The binder covers a patch on a GNAT family acetyltransferase from Intrasporangiaceae. Helices supply a largely hydrophobic surface, with charged side chains, loops and a few strand residues around it. Every structure and effect on binding described here comes from prediction, not from a laboratory test.

Target sequence: MTQHVADDVPQPRTRRASPDDALVLAALTLQCARHRGAPAEPGFLDRFASAWLATVADHPAWIAECGGEHAGYLMSTRHRPLPWPGDRGSGGSLMVEQFFVRPEFRSLRIGELLLTSARDWARAEGLSALQMRPGRHTRSLCERVGLSDTGDLMELHLAQT

Starting binder, a 63-residue minibinder: MSRKFRAKREAYRELEREDPEEAEEFEERLARGESFGEIIKGNGRKLREAYKEAVRRFRRRER

The binder's first helix lies along target L23, L45 and D46, and its second runs past target A27, R34 and H70. Substitutions are always in the binder, and each trial is compared with the parent, the best design so far.

## Trial 1: positions 8 and 31

Would the K8E, A31G variant be preferred over the starting design? Yes, it is predicted to bind better, and it becomes the parent. On the first helix, K8 only grazes target L23, and E8 has no lasting contact. On the second, G31 gives up alanine's packing against target A27 and L28 but keeps the backbone hydrogen bond to H70. Binder S2 gains hydrogen bonds to target D20, and binder R9 now touches A49. Neither substitution can be credited alone.

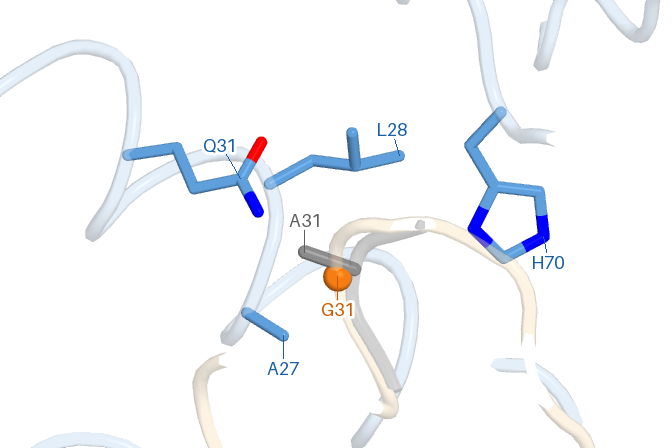
A31G beside target A27, L28, Q31 and H70, with the old side chain gray, the new one orange and target residues blue. Here and below, any dashes link polar atoms that lie close in one sampled model; the text follows the consensus of the predictions, so the two can differ.

## Trial 2: positions 27 and 30

Does binding survive E27R and L30A intact? No, it is predicted to weaken greatly, and no reliable complex emerges. Both sit on the second helix, where the parent's E27 forms a salt bridge with target R34 and its L30 rests on target L23, V24 and A27. Arginine could repel R34, while alanine would leave the hydrophobic patch less covered.

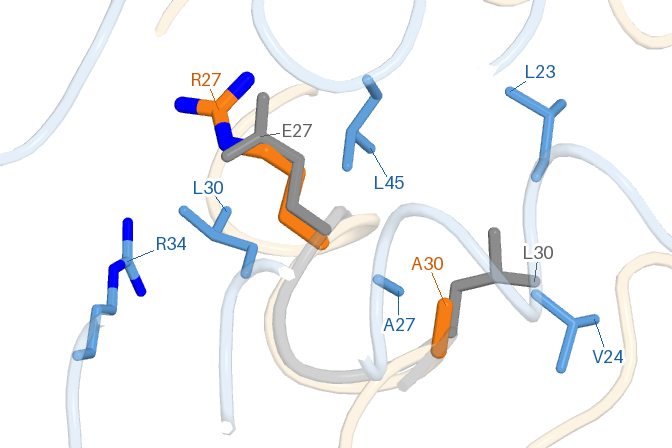
L30A and E27R near target L23, V24, A27, R34 and L45.

## Trial 3: positions 24 and 31

Are E24K and G31N bad news for binding? Yes, predicted binding suffers badly, and the binder's placement becomes uncertain. Lysine puts a positive charge where binder E24 pairs with target R34. Asparagine adds bulk where the backbone of G31 bonds to target H70. Either could be responsible.

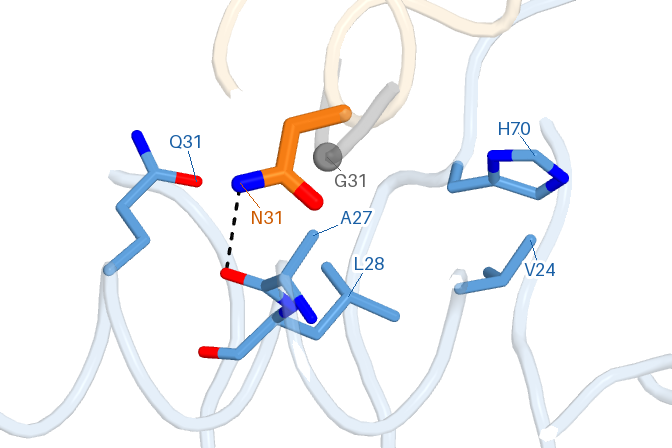
G31N with target A27, L28, Q31 and H70.

## Trial 4: positions 1 and 30

How do M1L and L30F change binding? They erode it, by prediction. At the binder's N-terminus, leucine touches target P19 and L53 just as methionine does. F30 keeps target L23 and V24 but loses A27 and the backbone bond to H70, and binder R9 leaves A49. The ring may fit less snugly than leucine, though it is not tested alone.

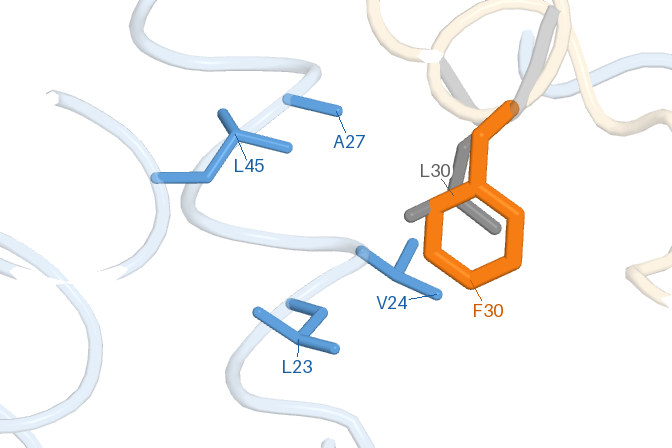
L30F against target L23, V24, A27 and L45.

## Trial 5: positions 1 and 32

Would M1I with R32I be preferred over the parent? No, the parent is predicted to bind far better, and the variant finds no dependable position. Binder M1 normally touches target P19 and L53. Binder R32 lies against target R102, despite their like charges, and bonds backbone to backbone with H70. Isoleucine, branched near the backbone, might disturb that geometry.

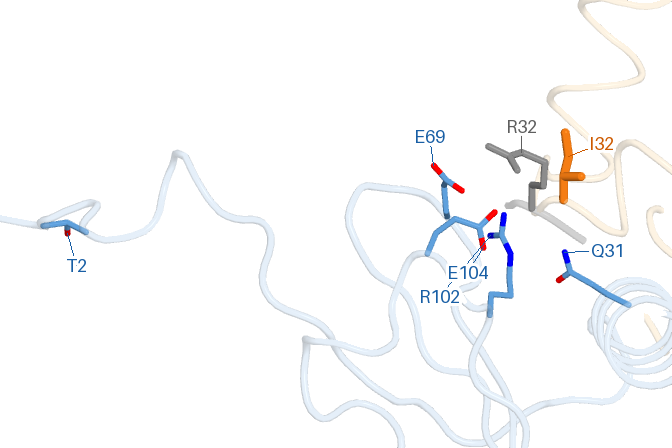
R32I near target Q31, E69 and R102.

## Trial 6: position 5

Does binding survive F5L intact? Yes, it is predicted to improve, and F5L joins the parent. On the first helix, phenylalanine touches target D20, A22, L23 and L53, while leucine keeps only L23 and L53. Further along, binder Y12 gains packing on target G43 and hydrogen bonds to the backbone of F44 and L45, although binder M1, S2 and E16 lose some contacts. The smaller side chain may let the helix settle in a way that suits Y12.

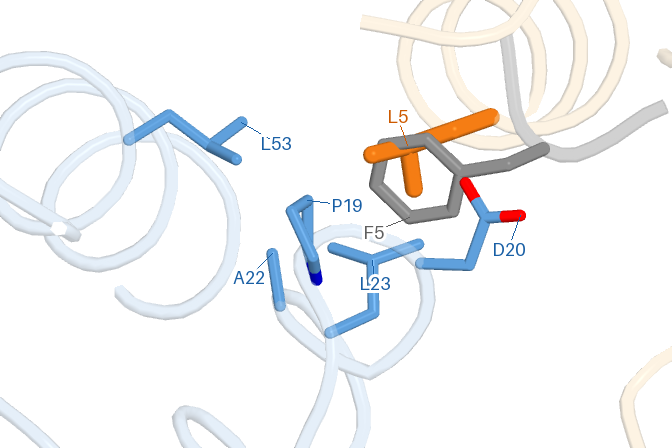
F5L among target D20, A22, L23 and L53.

## Trial 7: position 27

Is E27Y bad news for binding? Yes, modelled binding drops sharply. Tyrosine still lies against target L30 and L45, but it cannot form glutamate's salt bridge with R34. Binder Y12 also loses its hydrogen bonds to the target backbone. Hydrophobic contact alone seems insufficient at position 27.

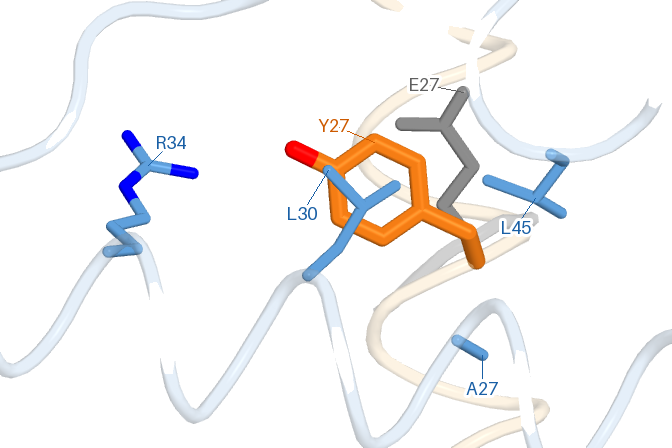
E27Y beside target L30, R34 and L45.

## Trial 8: positions 9 and 13

What do R9N and R13N do to binding? They are predicted to erode it severely, leaving no trustworthy complex. Both arginines reach from the first helix to form salt bridges with target D46, and R9 also bonds to S50 and touches L23 and A49. Short, neutral asparagines probably lack the necessary reach and charge.

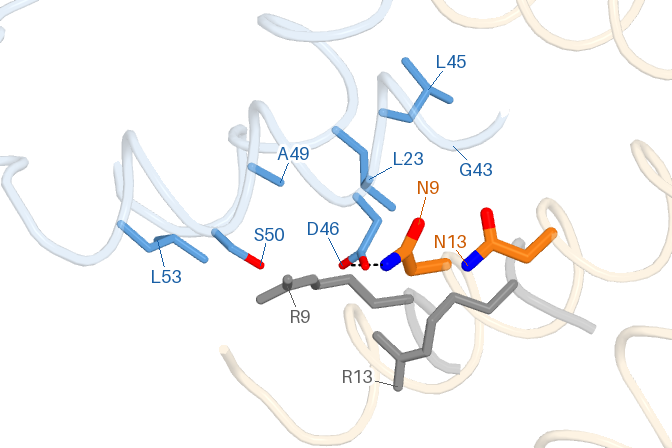
R9N and R13N facing target L23, D46, A49 and S50.

## Trial 9: position 27

Would the E27P variant be preferred over the parent? No, the parent is expected to bind far better. Like tyrosine, proline keeps contact with target L30 and L45 while the R34 salt bridge and binder Y12's hydrogen bonds disappear. Proline may also strain the helix, but such different side chains giving the same result points to the missing carboxylate.

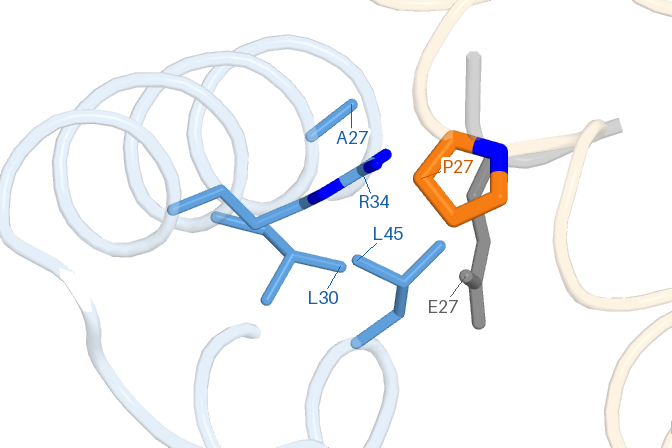
E27P beside target L30, R34 and L45.

## Trial 10: positions 5 and 28

Does binding survive L5P and E28Q intact? No, predicted binding weakens greatly, with no settled placement. Proline could distort the first helix where L5 meets target L23 and L53. On the second helix, glutamine removes the charge that pairs E28 with target R34.

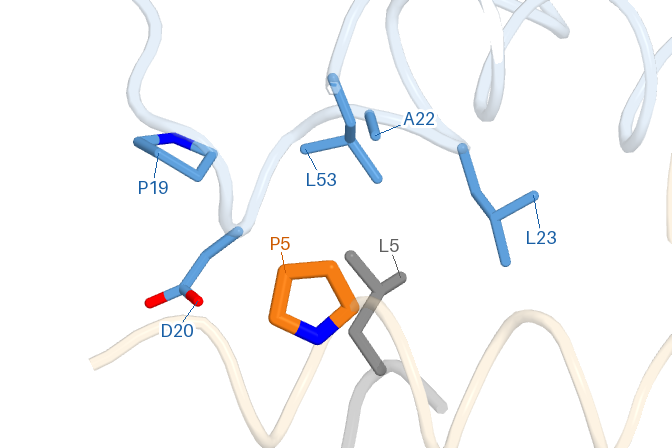
L5P near target A22, L23 and L53.

## Trial 11: positions 8 and 13

Are E8L and R13N bad news for binding? Yes, it is predicted to suffer heavily, and the complex cannot be modelled reliably. Binder E8 only brushes target L23, whereas R13 forms a salt bridge with D46. Losing that bridge is the likelier cause, although R13N is never tested alone.

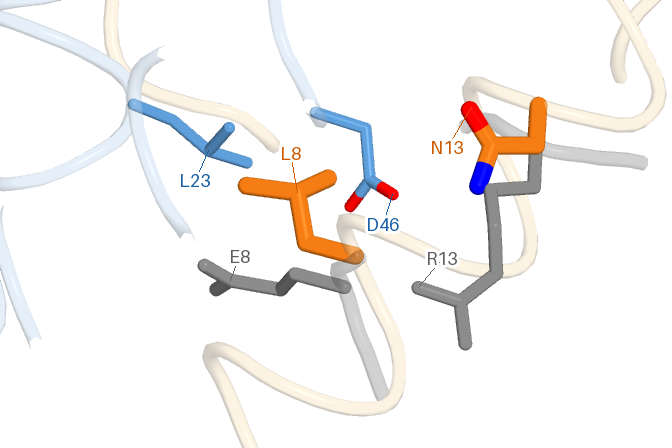
R13N and E8L with target L23 and D46.

## Trial 12: positions 24 and 32

How do E24A and R32Y affect binding? They cut it steeply in the prediction. Binder E24 only skims target R34 in this parent, and alanine has no lasting contact. Y32 keeps the backbone bond to target H70 and adds packing on Q31 and R102, but binder E28 loses its salt bridge with R34. Weaker charge pairing may outweigh the added packing.

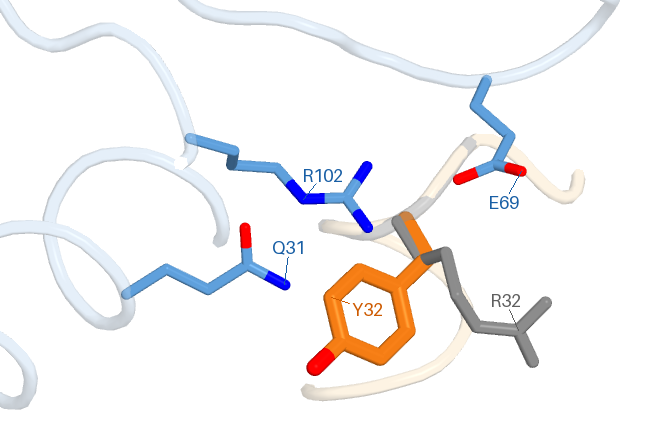
R32Y near target Q31, E69 and R102.

## Trial 13: positions 9 and 12

Would R9K with Y12F be preferred over the parent? No, the parent's predicted binding is far better, and the variant's placement is unresolved. Lysine keeps the charge but lacks the guanidinium group that suits R9 to bonding with target D46 and S50. Phenylalanine lacks the hydroxyl that Y12 offers the backbone of target F44 and L45. Even conservative substitutions can remove key hydrogen-bonding groups.

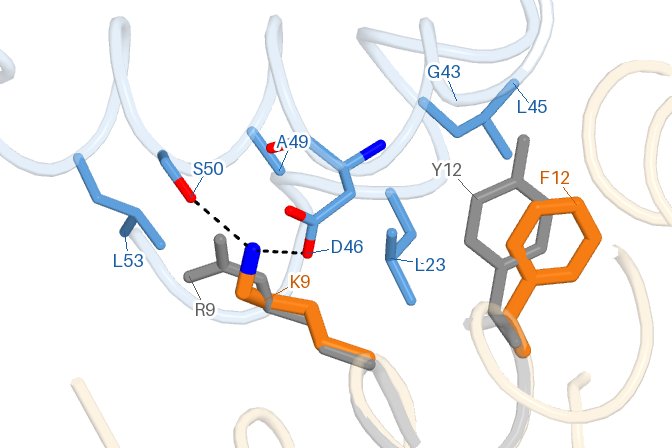
R9K and Y12F with target F44's neighbours G43 and L45, along with D46 and S50.

## Trial 14: positions 12 and 44

Does binding survive Y12R and G44F intact? No, computed binding falls a long way. R12 touches only target L45, giving up tyrosine's packing on G43 and D46 and its hydrogen bonds to the target backbone. Binder E28 also loses its bridge to target R34. Binder position 44, in a loop, makes no lasting contact before or after, so suspicion falls mainly on Y12R, though an effect on the fold is possible.

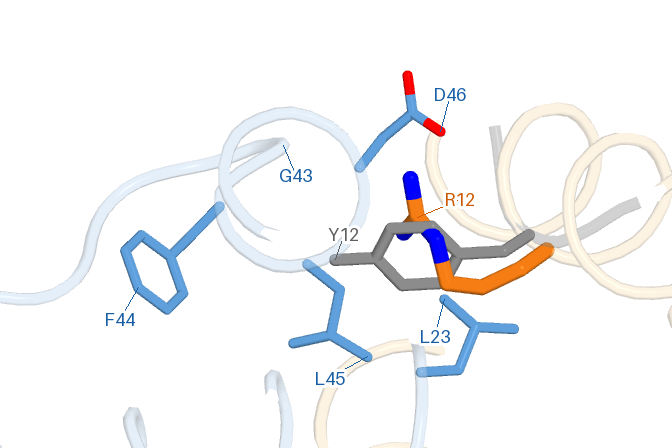
Y12R beside target G43, F44, L45 and D46.

## Trial 15: position 31

Is G31S bad news for binding? Yes, predicted binding suffers. Serine gains contact with target A27 and Q31 but loses the backbone hydrogen bond to H70, and binder Y12 loses its bond to target F44. Glycine and alanine both allow the H70 bond, which suggests little tolerance here for anything larger or more polar.

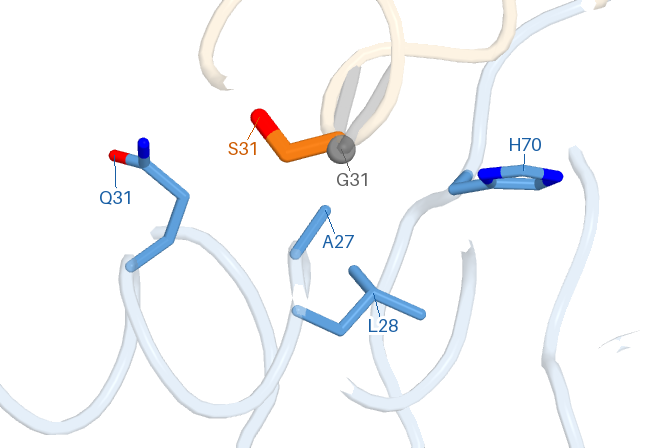
G31S among target A27, L28, Q31 and H70.

## Trial 16: positions 12 and 31

What do Y12V and G31E do to binding? They erode it drastically in the prediction, and no credible arrangement remains. Valine has neither tyrosine's reach nor its hydroxyl for the backbone of target F44 and L45. Glutamate probably crowds the spot where G31 bonds to target H70.

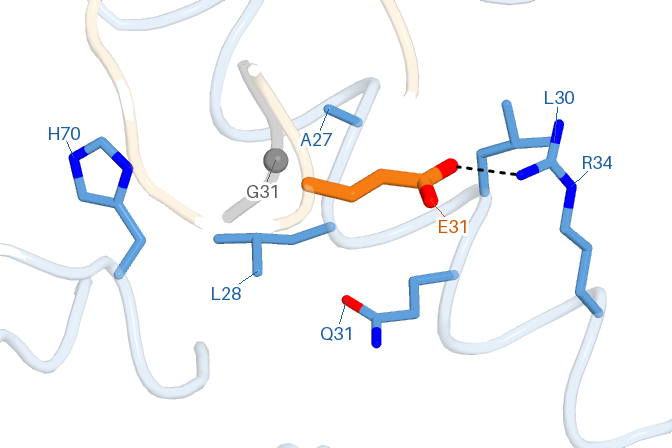
G31E near target A27, L28, Q31 and H70.

## Trial 17: positions 16 and 50

Would E16T with A50F be preferred over the parent? Yes, it is predicted to bind better, and both are carried forward. On the first helix, threonine keeps glutamate's contact with target P42 and drops the one with G43. Binder position 50, on the fourth helix, has no lasting target contact with either side chain. The contacts do not explain the gain, and neither substitution is isolated.

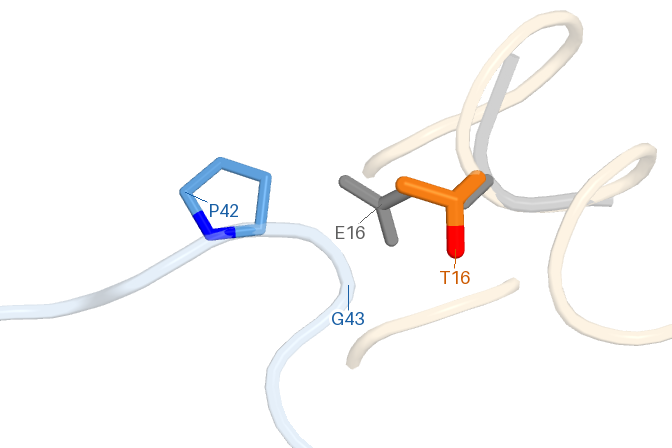
E16T beside target P42 and G43.

## Trial 18: positions 5 and 9

Does binding survive L5Y and R9Y intact? No, it is predicted to weaken greatly. Y5 touches target D20 and A22 instead of leucine's partner, L23. Y9 keeps packing on target L23 and A49 and hydrogen bonds to D46, but the salt bridge and the bond to S50 are gone. Binder Y12 also loses its bond to target F44. The lost charge and the bulky rings may both contribute.

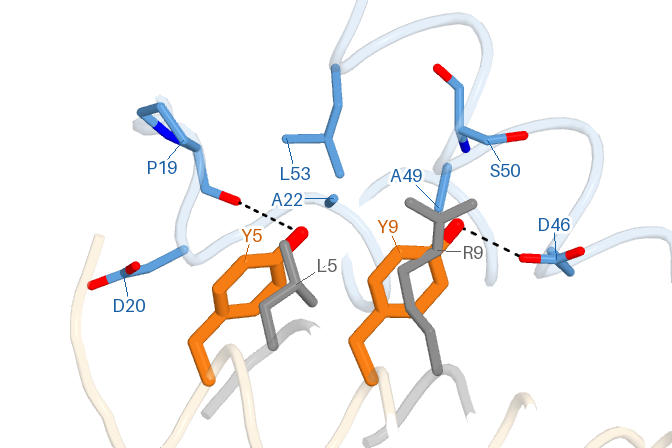
R9Y and L5Y near target D20, A22, D46, A49 and S50.

## Trial 19: positions 8 and 27

Are E8A and E27P bad news for binding? Yes, predicted binding suffers badly. A8, like glutamate, only grazes target L23. P27 again keeps target L30 and L45 but loses the salt bridge with R34. E27P alone causes a large drop in trial 9, so it probably accounts for this one.

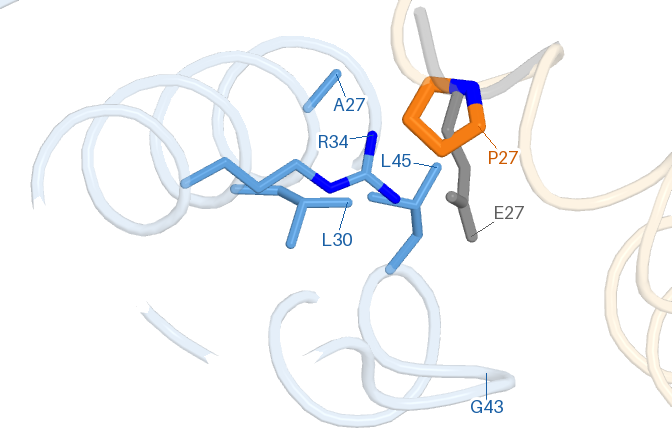
E27P with target L30, R34, G43 and L45.

## What this target wants

The best design comes from trial 17 and carries F5L, K8E, E16T, A31G and A50F. It is predicted to bind far better than the starting design, with a confidently modelled interface.

Final sequence: MSRKLRAEREAYRELTREDPEEAEEFEERLGRGESFGEIIKGNGRKLREFYKEAVRRFRRRER

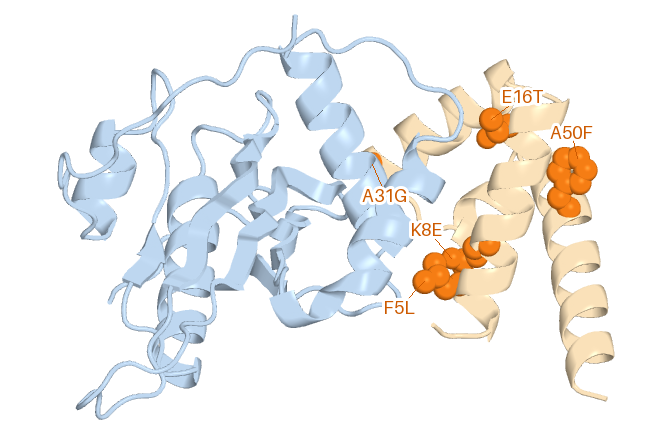
The final complex, with the target pale blue, the binder pale orange and side chains that differ from the start as orange spheres.

On the binder's first helix, the predictions favor arginines at 9 and 13 to pair with target D46, and tyrosine at 12 to hydrogen bond with the target backbone from G43 to L45. At 5, beside target L23, they prefer leucine to phenylalanine.

On the second helix, they favor glutamates at 24, 27 and 28 around target R34, with the clearest evidence for 27. Leucine at 30 covers target L23, V24 and A27, while glycine at 31 and arginine at 32 accompany close backbone bonding to H70. The individual value of binder E8, T16 and F50 remains unknown.

The predictions argue against removing the charges that face target D46 and R34, replacing binder Y12, putting proline in either contact helix, or crowding positions 5, 30 and 31. Extra packing does not appear to make up for a lost salt bridge or backbone hydrogen bond.